Mutating a minibinder against the ferric uptake regulation protein

The target is the ferric uptake regulation protein from Alphaproteobacteria: MTAQHNHQHCIEDALRKADDLCTARGVRFTSLRRRILEMVWQGHKAVKAYDLLDQLAEEGGSAKPPTVYRALEFLIAEGFVHKIESLNAYVGCPHPGRPHVSQFLICERCAGIEETNSTILDDAIEQAAAKVGFQVLGRTIELRGICSDCHAGVSA

The starting minibinder, 71 residues long and the first incumbent, is: MSEEEKERIKKALAAFFAKYEDNENYNELFFAAGKKFGPDIMDEVLERLMKVDPDEEFDEDAREGLRLLNQ

This is the structural model for those sequences.
Amino acid sequence: MTAQHNHQHCIEDALRKADDLCTARGVRFTSLRRRILEMVWQGHKAVKAYDLLDQLAEEGGSAKPPTVYRALEFLIAEGFVHKIESLNAYVGCPHPGRPHVSQFLICERCAGIEETNSTILDDAIEQAAAKVGFQVLGRTIELRGICSDCHAGVSA
Amino acid sequence: MSEEEKERIKKALAAFFAKYEDNENYNELFFAAGKKFGPDIMDEVLERLMKVDPDEEFDEDAREGLRLLNQ
Repeated sequence: MTAQHNHQHCIEDALRKADDLCTARGVRFTSLRRRILEMVWQGHKAVKAYDLLDQLAEEGGSAKPPTVYRALEFLIAEGFVHKIESLNAYVGCPHPGRPHVSQFLICERCAGIEETNSTILDDAIEQAAAKVGFQVLGRTIELRGICSDCHAGVSA
Repeated sequence: MSEEEKERIKKALAAFFAKYEDNENYNELFFAAGKKFGPDIMDEVLERLMKVDPDEEFDEDAREGLRLLNQ
């Protein structure tokens, strides 16, 4: 099985999940919001806002940059997309139906991004904050490194 | 390009695109700037212009943005 056919299923699944969640939440999943989510998932790497704008214009779209950015903000707020702050770029969320704080592992060799949820790390952060009476309301955790495929020398 | 030059460009372009959002050539100008300055600068221009208070005056910065677009 190749990653290419699995990728198309991931796109369709992400769009279906977003449709269902927007309906359940009573928010509008406009055609622009849907198309942007699709484009974010079509990329294997994090995508930049400018690249989304460029692709929409090539498709004949007339949405202005602020309108596209507001659609991205909607997708982030609803949990469909994550912003990767160190890259100033966006990736699709494979698990949009639950609240979570993710850790992103960014491979310096292949530029792959993996989302993880470590309860050990979450517990450690909460414990450290609790020692000084700090209530954690949010966090951003991005790790730069070498993914398992690149580390094992599979591509080298 | 120095970080000081990048900051000047981002400030000026953000002011221009925030002030003239009704320009008929908005998208054409935005993509022309992208070809000139690169996608990374334009991503930051976009983020910056979304945070601009529309009631603030940016006339000198916006004029500089126009000059940069005409270079």

All structures and binding outcomes here are computed predictions, and none comes from an assay.

If the binder takes the mutation E47K, does predicted binding suffer? Yes, it does. Binder Glu47, in helix 3, rests against target Tyr69 and forms a salt bridge with target Lys83. The mutant cannot be placed reliably on the target, probably because lysine turns an attraction between opposite charges into a repulsion. Glu47 stays.

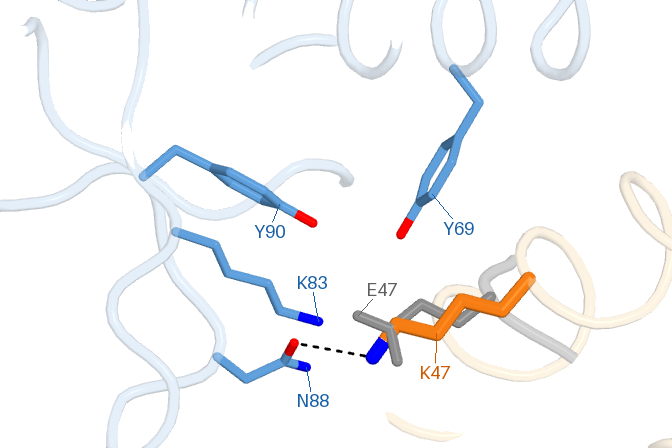
E47K with target Tyr69, Lys83 and Asn88; close-ups show the old side chain in gray, the new one in orange and target residues in blue. In every panel, a dashed line is a polar contact in that particular model; the text counts only contacts that most of the models share.

Were the binder to carry D43H, how would it fare against the incumbent? It is predicted to do worse. Binder Asp43, in helix 3, touches target Lys48 and Tyr50 and hydrogen-bonds to the Tyr50 backbone. With histidine, no dependable complex emerges. A compact carboxylate is a good partner for a backbone amide, and a bulkier, mostly neutral ring may be a poor substitute.

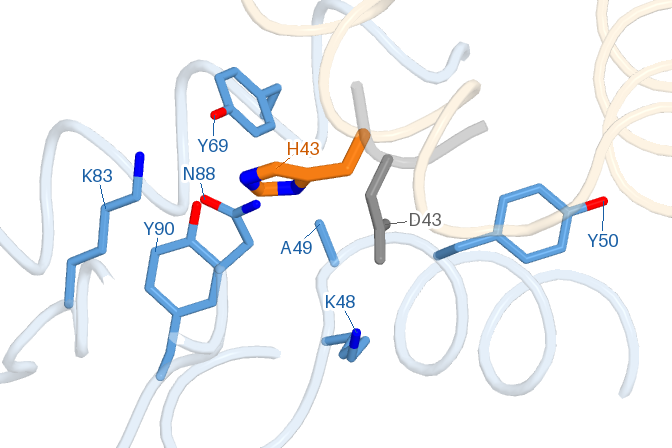
D43H beside target Lys48, Ala49 and Tyr50.

Does D43K disrupt association with the target? Yes, modelled association is far weaker, and the binder's position becomes uncertain. Lysine's side chain cannot accept the hydrogen bond that binder Asp43 takes from the target backbone, and it would bring positive charge near target Lys48. Together with the histidine result, this suggests a need for a short, acidic residue.

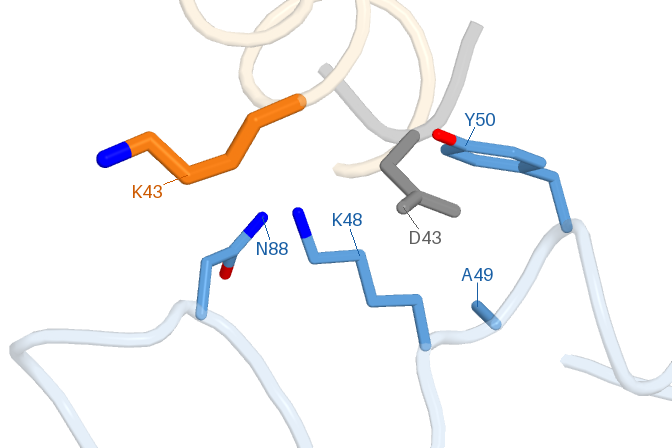
D43K with target Lys48, Ala49, Tyr50 and Asn88.

What is the expected effect of G34L+L49F on binding? The pair is expected to diminish it. Binder Gly34, in helix 2, only grazes target Tyr50, while binder Leu49, in helix 3, lies against target Pro66. Both mutations add bulk and could crowd the interface, but the resulting complex is too uncertain to show this, and neither can be blamed alone.

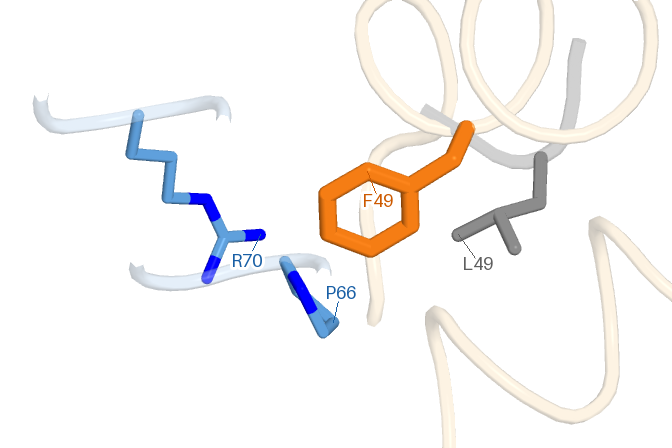
The L49F mutation near target Pro66 and Arg70.

If P39K+E44A is introduced, does binding suffer? No, predicted binding improves, and this design becomes the incumbent. In binder helix 3, Lys39 keeps the contact that proline makes with target Tyr50 and adds a salt bridge to target Asp51. Binder Glu44 merely brushes target Asn88, and alanine there has no lasting contact. The new charge pair is a plausible explanation, although the two mutations are not tested separately.

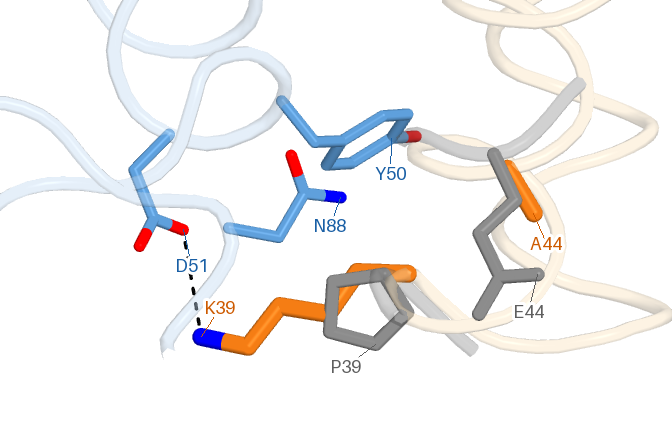
P39K+E44A with target Tyr50, Asp51 and Asn88.

How would a binder carrying D40S compare with the incumbent? It is predicted to bind less well. Binder Asp40, in helix 3, forms a salt bridge with target Lys48, whereas serine makes no persistent contact. A neutral hydroxyl apparently cannot replace the negative charge, so Asp40 stays.

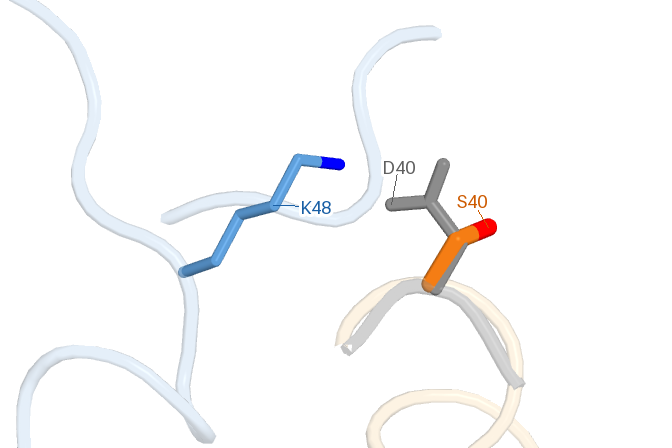
D40S and target Lys48.

Does A44I disrupt the binder's association with the target? No, association is predicted to strengthen, and Ile44 joins the incumbent. Neither alanine nor isoleucine at this helix 3 position touches the target consistently. The side chain becomes larger and more hydrophobic, but the contacts do not explain the gain.

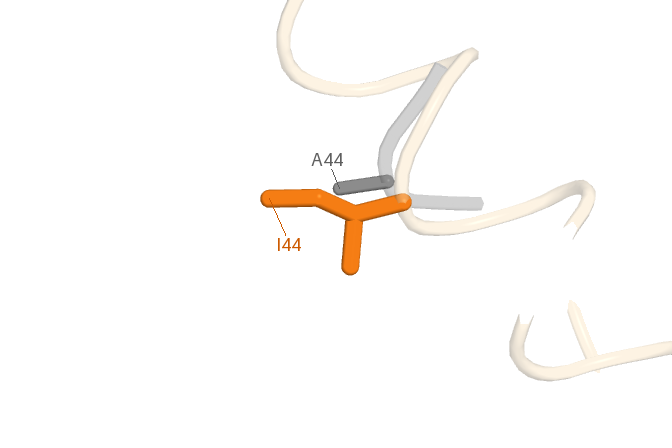
A44I on the binder, with no target residue close enough to draw.

What should N27F do to binding? It is expected to reduce it sharply. Binder Asn27, in helix 2, hydrogen-bonds to the backbone of target Ser62 and Ala63 and leans on Lys64 in the same target loop. Phenylalanine is larger and has no amide to make those bonds, which may be why the mutant finds no convincing fit.

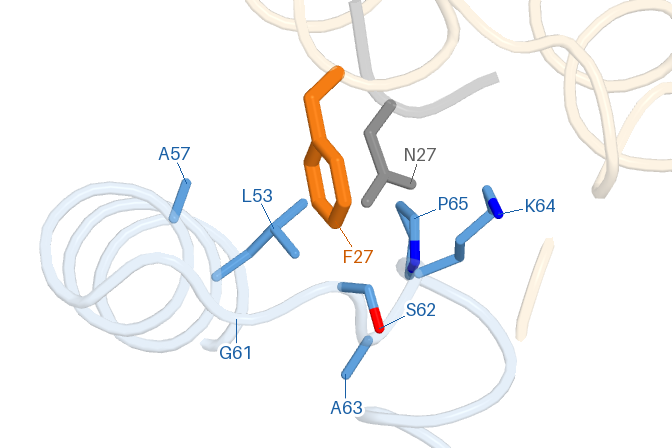
N27F beside target Ser62, Ala63, Lys64 and Pro65.

If M42A is made, does predicted binding suffer? Yes, severely. Binder Met42, in helix 3, presses against target Tyr50. With alanine, the model cannot settle on a bound arrangement. Trimming a long, flexible side chain to a methyl group probably removes hydrophobic support from that target ring.

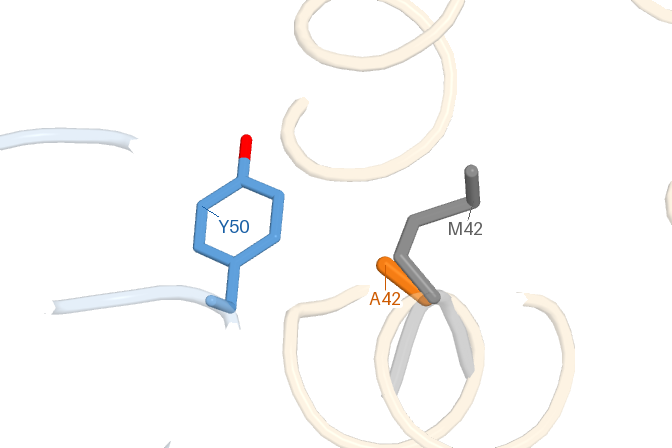
M42A next to target Tyr50.

Were the binder to carry K39W, how would it fare? Far worse than the incumbent, according to the prediction. Binder Lys39 both touches target Tyr50 and pairs with target Asp51, while the tryptophan design has no trustworthy placement. The charge pair is necessarily lost, but the starting proline lacks it too, so the bulk of the indole may add to the harm.

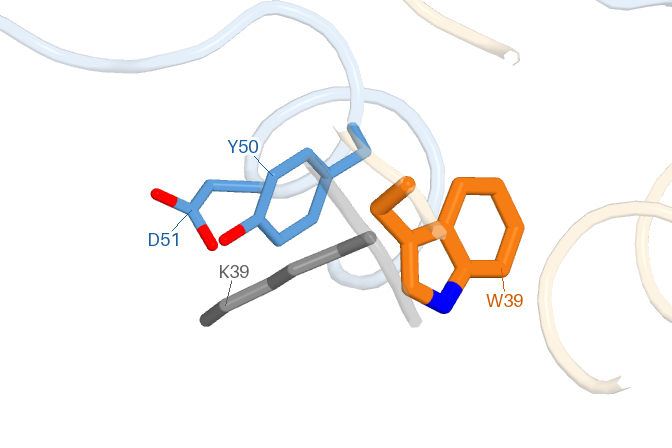
K39W with target Tyr50 and Asp51.

Does N27L disrupt association? Yes, computed association falls steeply. Binder Leu27 still sits against target Ser62, Ala63 and Lys64, but without asparagine's hydrogen bonds. Elsewhere, binder Leu46 gains contact with target Ala49, binder Glu21 loses a salt bridge to target Arg70, and binder Tyr26 loses touch with target Pro66. Since both leucine and phenylalanine do badly, polar bonding to the loop backbone seems to be what matters at position 27.

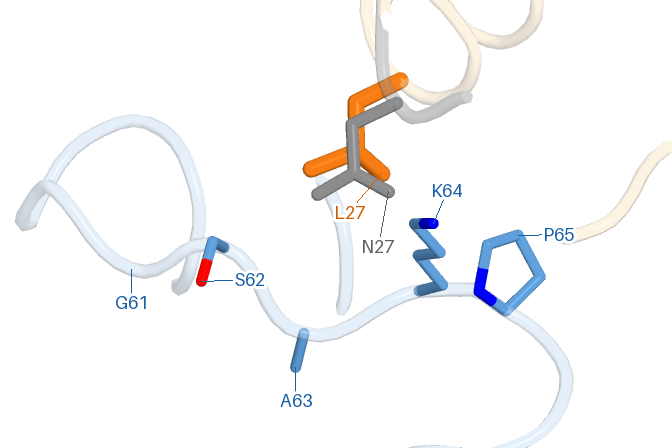
N27L along the target stretch from Gly61 to Pro65.

What is the expected effect of Y26T? A large loss of binding is expected. Binder Tyr26, in helix 2, spreads across target Lys64, Pro65 and Pro66, and aromatic rings generally stack well on prolines. The threonine design gives no reliable complex, plausibly because its short, branched side chain cannot cover this surface.

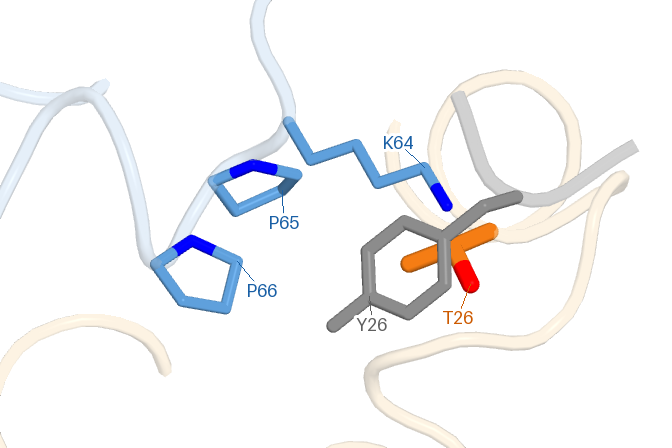
Y26T with target Lys64, Pro65 and Pro66.

If the binder takes E21A+Y26N, does binding suffer? Yes, it is predicted to suffer greatly, and the bound geometry is unclear. Glu21, in a binder loop, makes a backbone hydrogen bond with target Lys64, touches target Pro66 and pairs with target Arg70. Alanine removes its charge, while asparagine removes the ring at binder position 26. Either loss could matter, and this design cannot separate them.

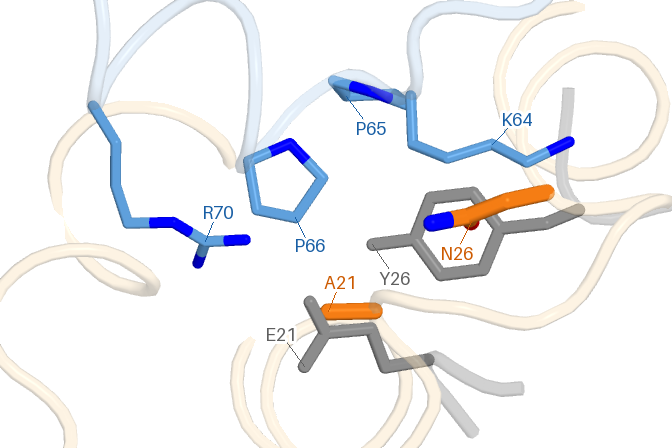
E21A+Y26N with target Lys64, Pro65, Pro66 and Arg70.

How would Y26F fare relative to the incumbent? It is predicted to bind worse. Binder Phe26 reaches the same target residues as tyrosine, namely Lys64, Pro65 and Pro66, so the contacts do not reveal why the hydroxyl helps. The setback is smaller than with threonine, which suggests that the ring does much of the work. Tyr26 stays.

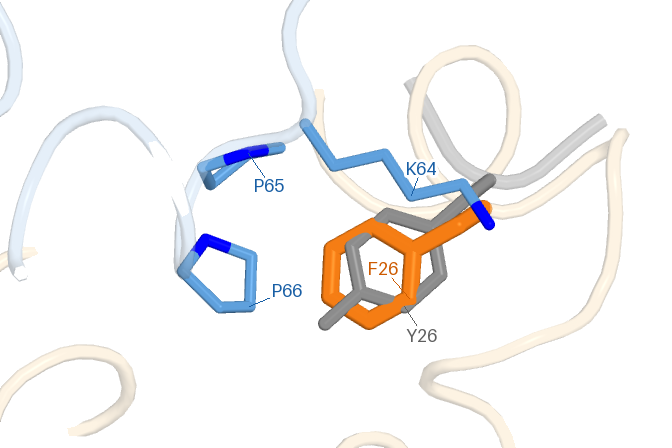
Y26F beside target Lys64, Pro65 and Pro66.

Does D22L+F31Y disrupt association with the target? Yes, the prediction is for severe disruption, with no well-defined complex. Asp22, in a binder loop, hardly reaches target Lys64. Binder Phe31, in helix 2, nestles among target Tyr50, Leu53, Asp54 and Ala57. An added hydroxyl may fit poorly there, or leucine may unsettle the binder loop, and the cause remains open.

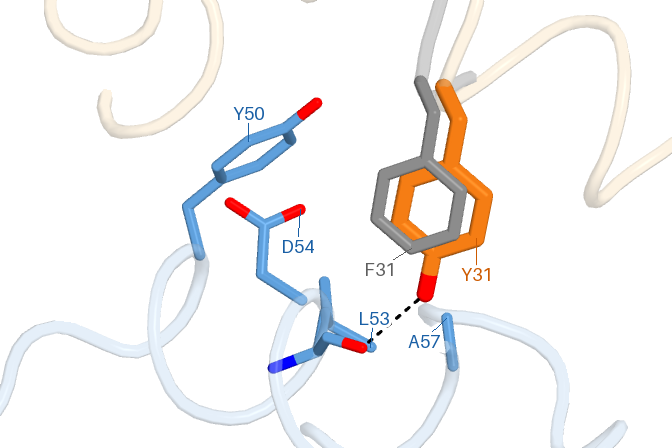
The F31Y mutation among target Tyr50, Leu53, Asp54 and Ala57.

What should L46M+M50L do to binding? The pair is expected to weaken it greatly. In binder helix 3, Met46 keeps leucine's contacts with target Pro65 and Tyr69. Binder Met50 spans target Pro66, Tyr69 and Arg70, but Leu50 reaches only Tyr69. Leucine's shorter reach is a plausible cause, though a cost at position 46 cannot be excluded.

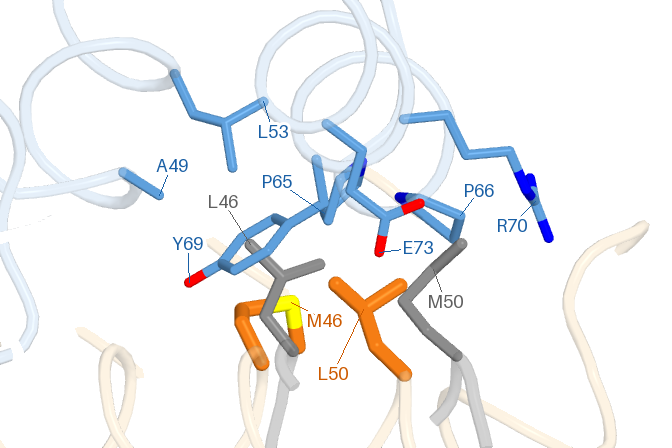
L46M+M50L with target Pro65, Pro66, Tyr69 and Arg70.

If F30Y is made, does binding suffer? No, modelled binding improves, and Tyr30 joins the incumbent. This helix 2 residue keeps phenylalanine's contacts with target Tyr50, Leu53 and Pro65. Meanwhile, binder Asp43 gains a hydrogen bond to the backbone of target Ala49 and close contact with target Ala49 and Tyr50. The new hydroxyl has no evident bonding partner on the target, so it may help by subtly reseating the binder.

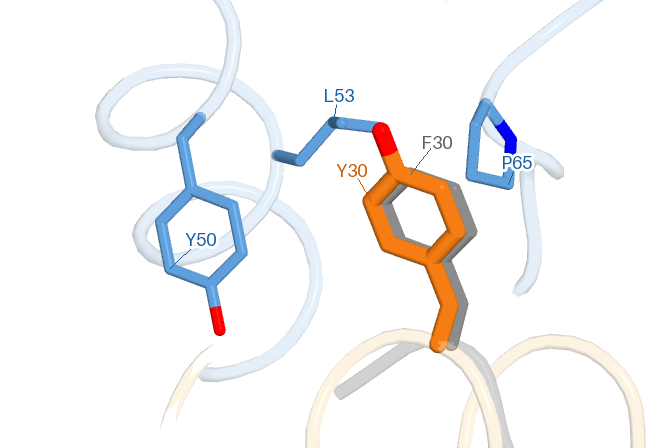
F30Y with target Tyr50, Leu53 and Pro65.

Were the binder to carry D43Y+M50I, how would it compare with the incumbent? It is predicted to do far worse, and it cannot be positioned with confidence. Binder Asp43 bonds to the backbone of target Ala49 and Tyr50, where tyrosine is probably too large. Isoleucine may also fall short of binder Met50's span over target Pro66, Tyr69 and Arg70. Both readings fit earlier designs, but neither is isolated here.

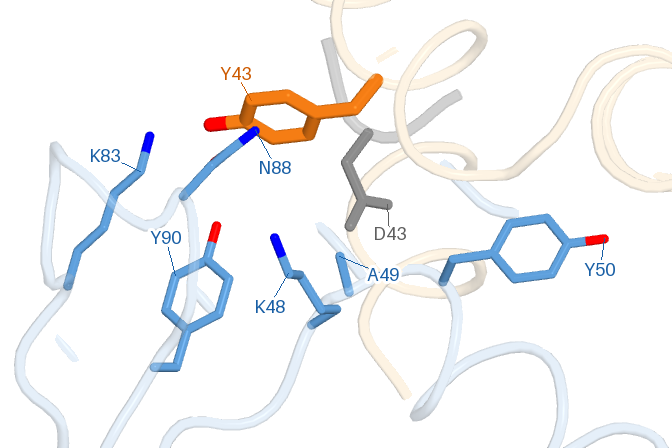
D43Y laid onto the incumbent's pose, near target Lys48, Ala49 and Tyr50.

Does Y26L disrupt association? Yes, predicted association is much weaker, with no clear binding mode. Leucine is hydrophobic but lacks the flat face that binder Tyr26 lays over target Lys64, Pro65 and Pro66. Across the substitutions at this position, an aromatic ring appears to matter more than hydrophobicity alone.

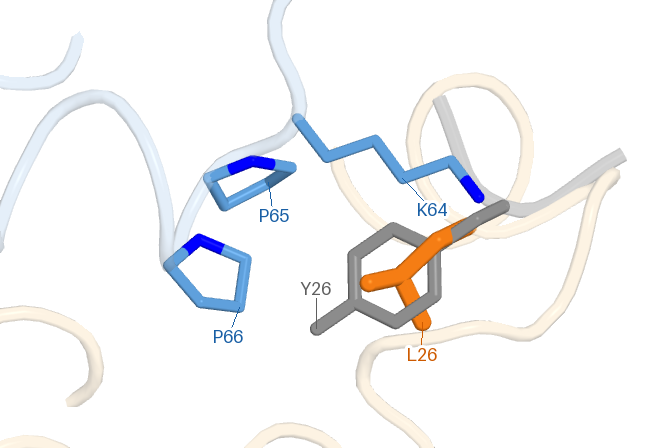
Y26L against target Lys64, Pro65 and Pro66.

The best design carries F30Y+P39K+E44I, with position 44 reached by way of alanine. It is predicted to bind far better than the start, and its interface is modelled with confidence. Its sequence is: MSEEEKERIKKALAAFFAKYEDNENYNELYFAAGKKFGKDIMDIVLERLMKVDPDEEFDEDAREGLRLLNQ

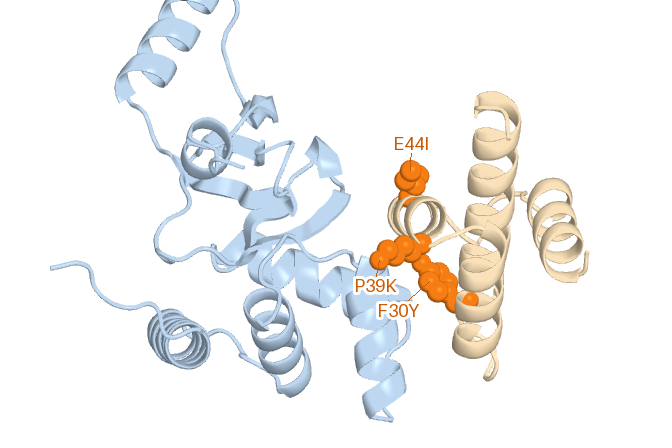
The whole final complex, with the target in pale blue, the binder in pale orange and the side chains changed by F30Y+P39K+E44I as orange spheres.

The predictions favor a binder that covers target Tyr50, Pro65, Pro66 and Tyr69 with aromatic and hydrophobic side chains. On binder helix 2, that means tyrosine at 26 and 30, with phenylalanine retained at 31. On helix 3, it means a long side chain such as methionine at 42. Binder Leu46, Leu49 and Met50 complete this surface, although they, like Phe31, are changed only in paired mutations.

Around that surface, the predictions favor small polar groups that bond to the target backbone, with binder Asn27 at target Ala63 and binder Asp43 at target Ala49 and Tyr50. They also favor complementary charges: binder Lys39, Asp40 and Glu47 face target Asp51, Lys48 and Lys83, respectively. Isoleucine is preferred to alanine at binder position 44 for reasons the contacts leave unexplained.

On these predictions, the binder changes to avoid are removing or reversing those charges, putting hydrophobic residues at 27 or larger ones at 43, cutting Met42 down to alanine, and giving up the aromatic ring at 26.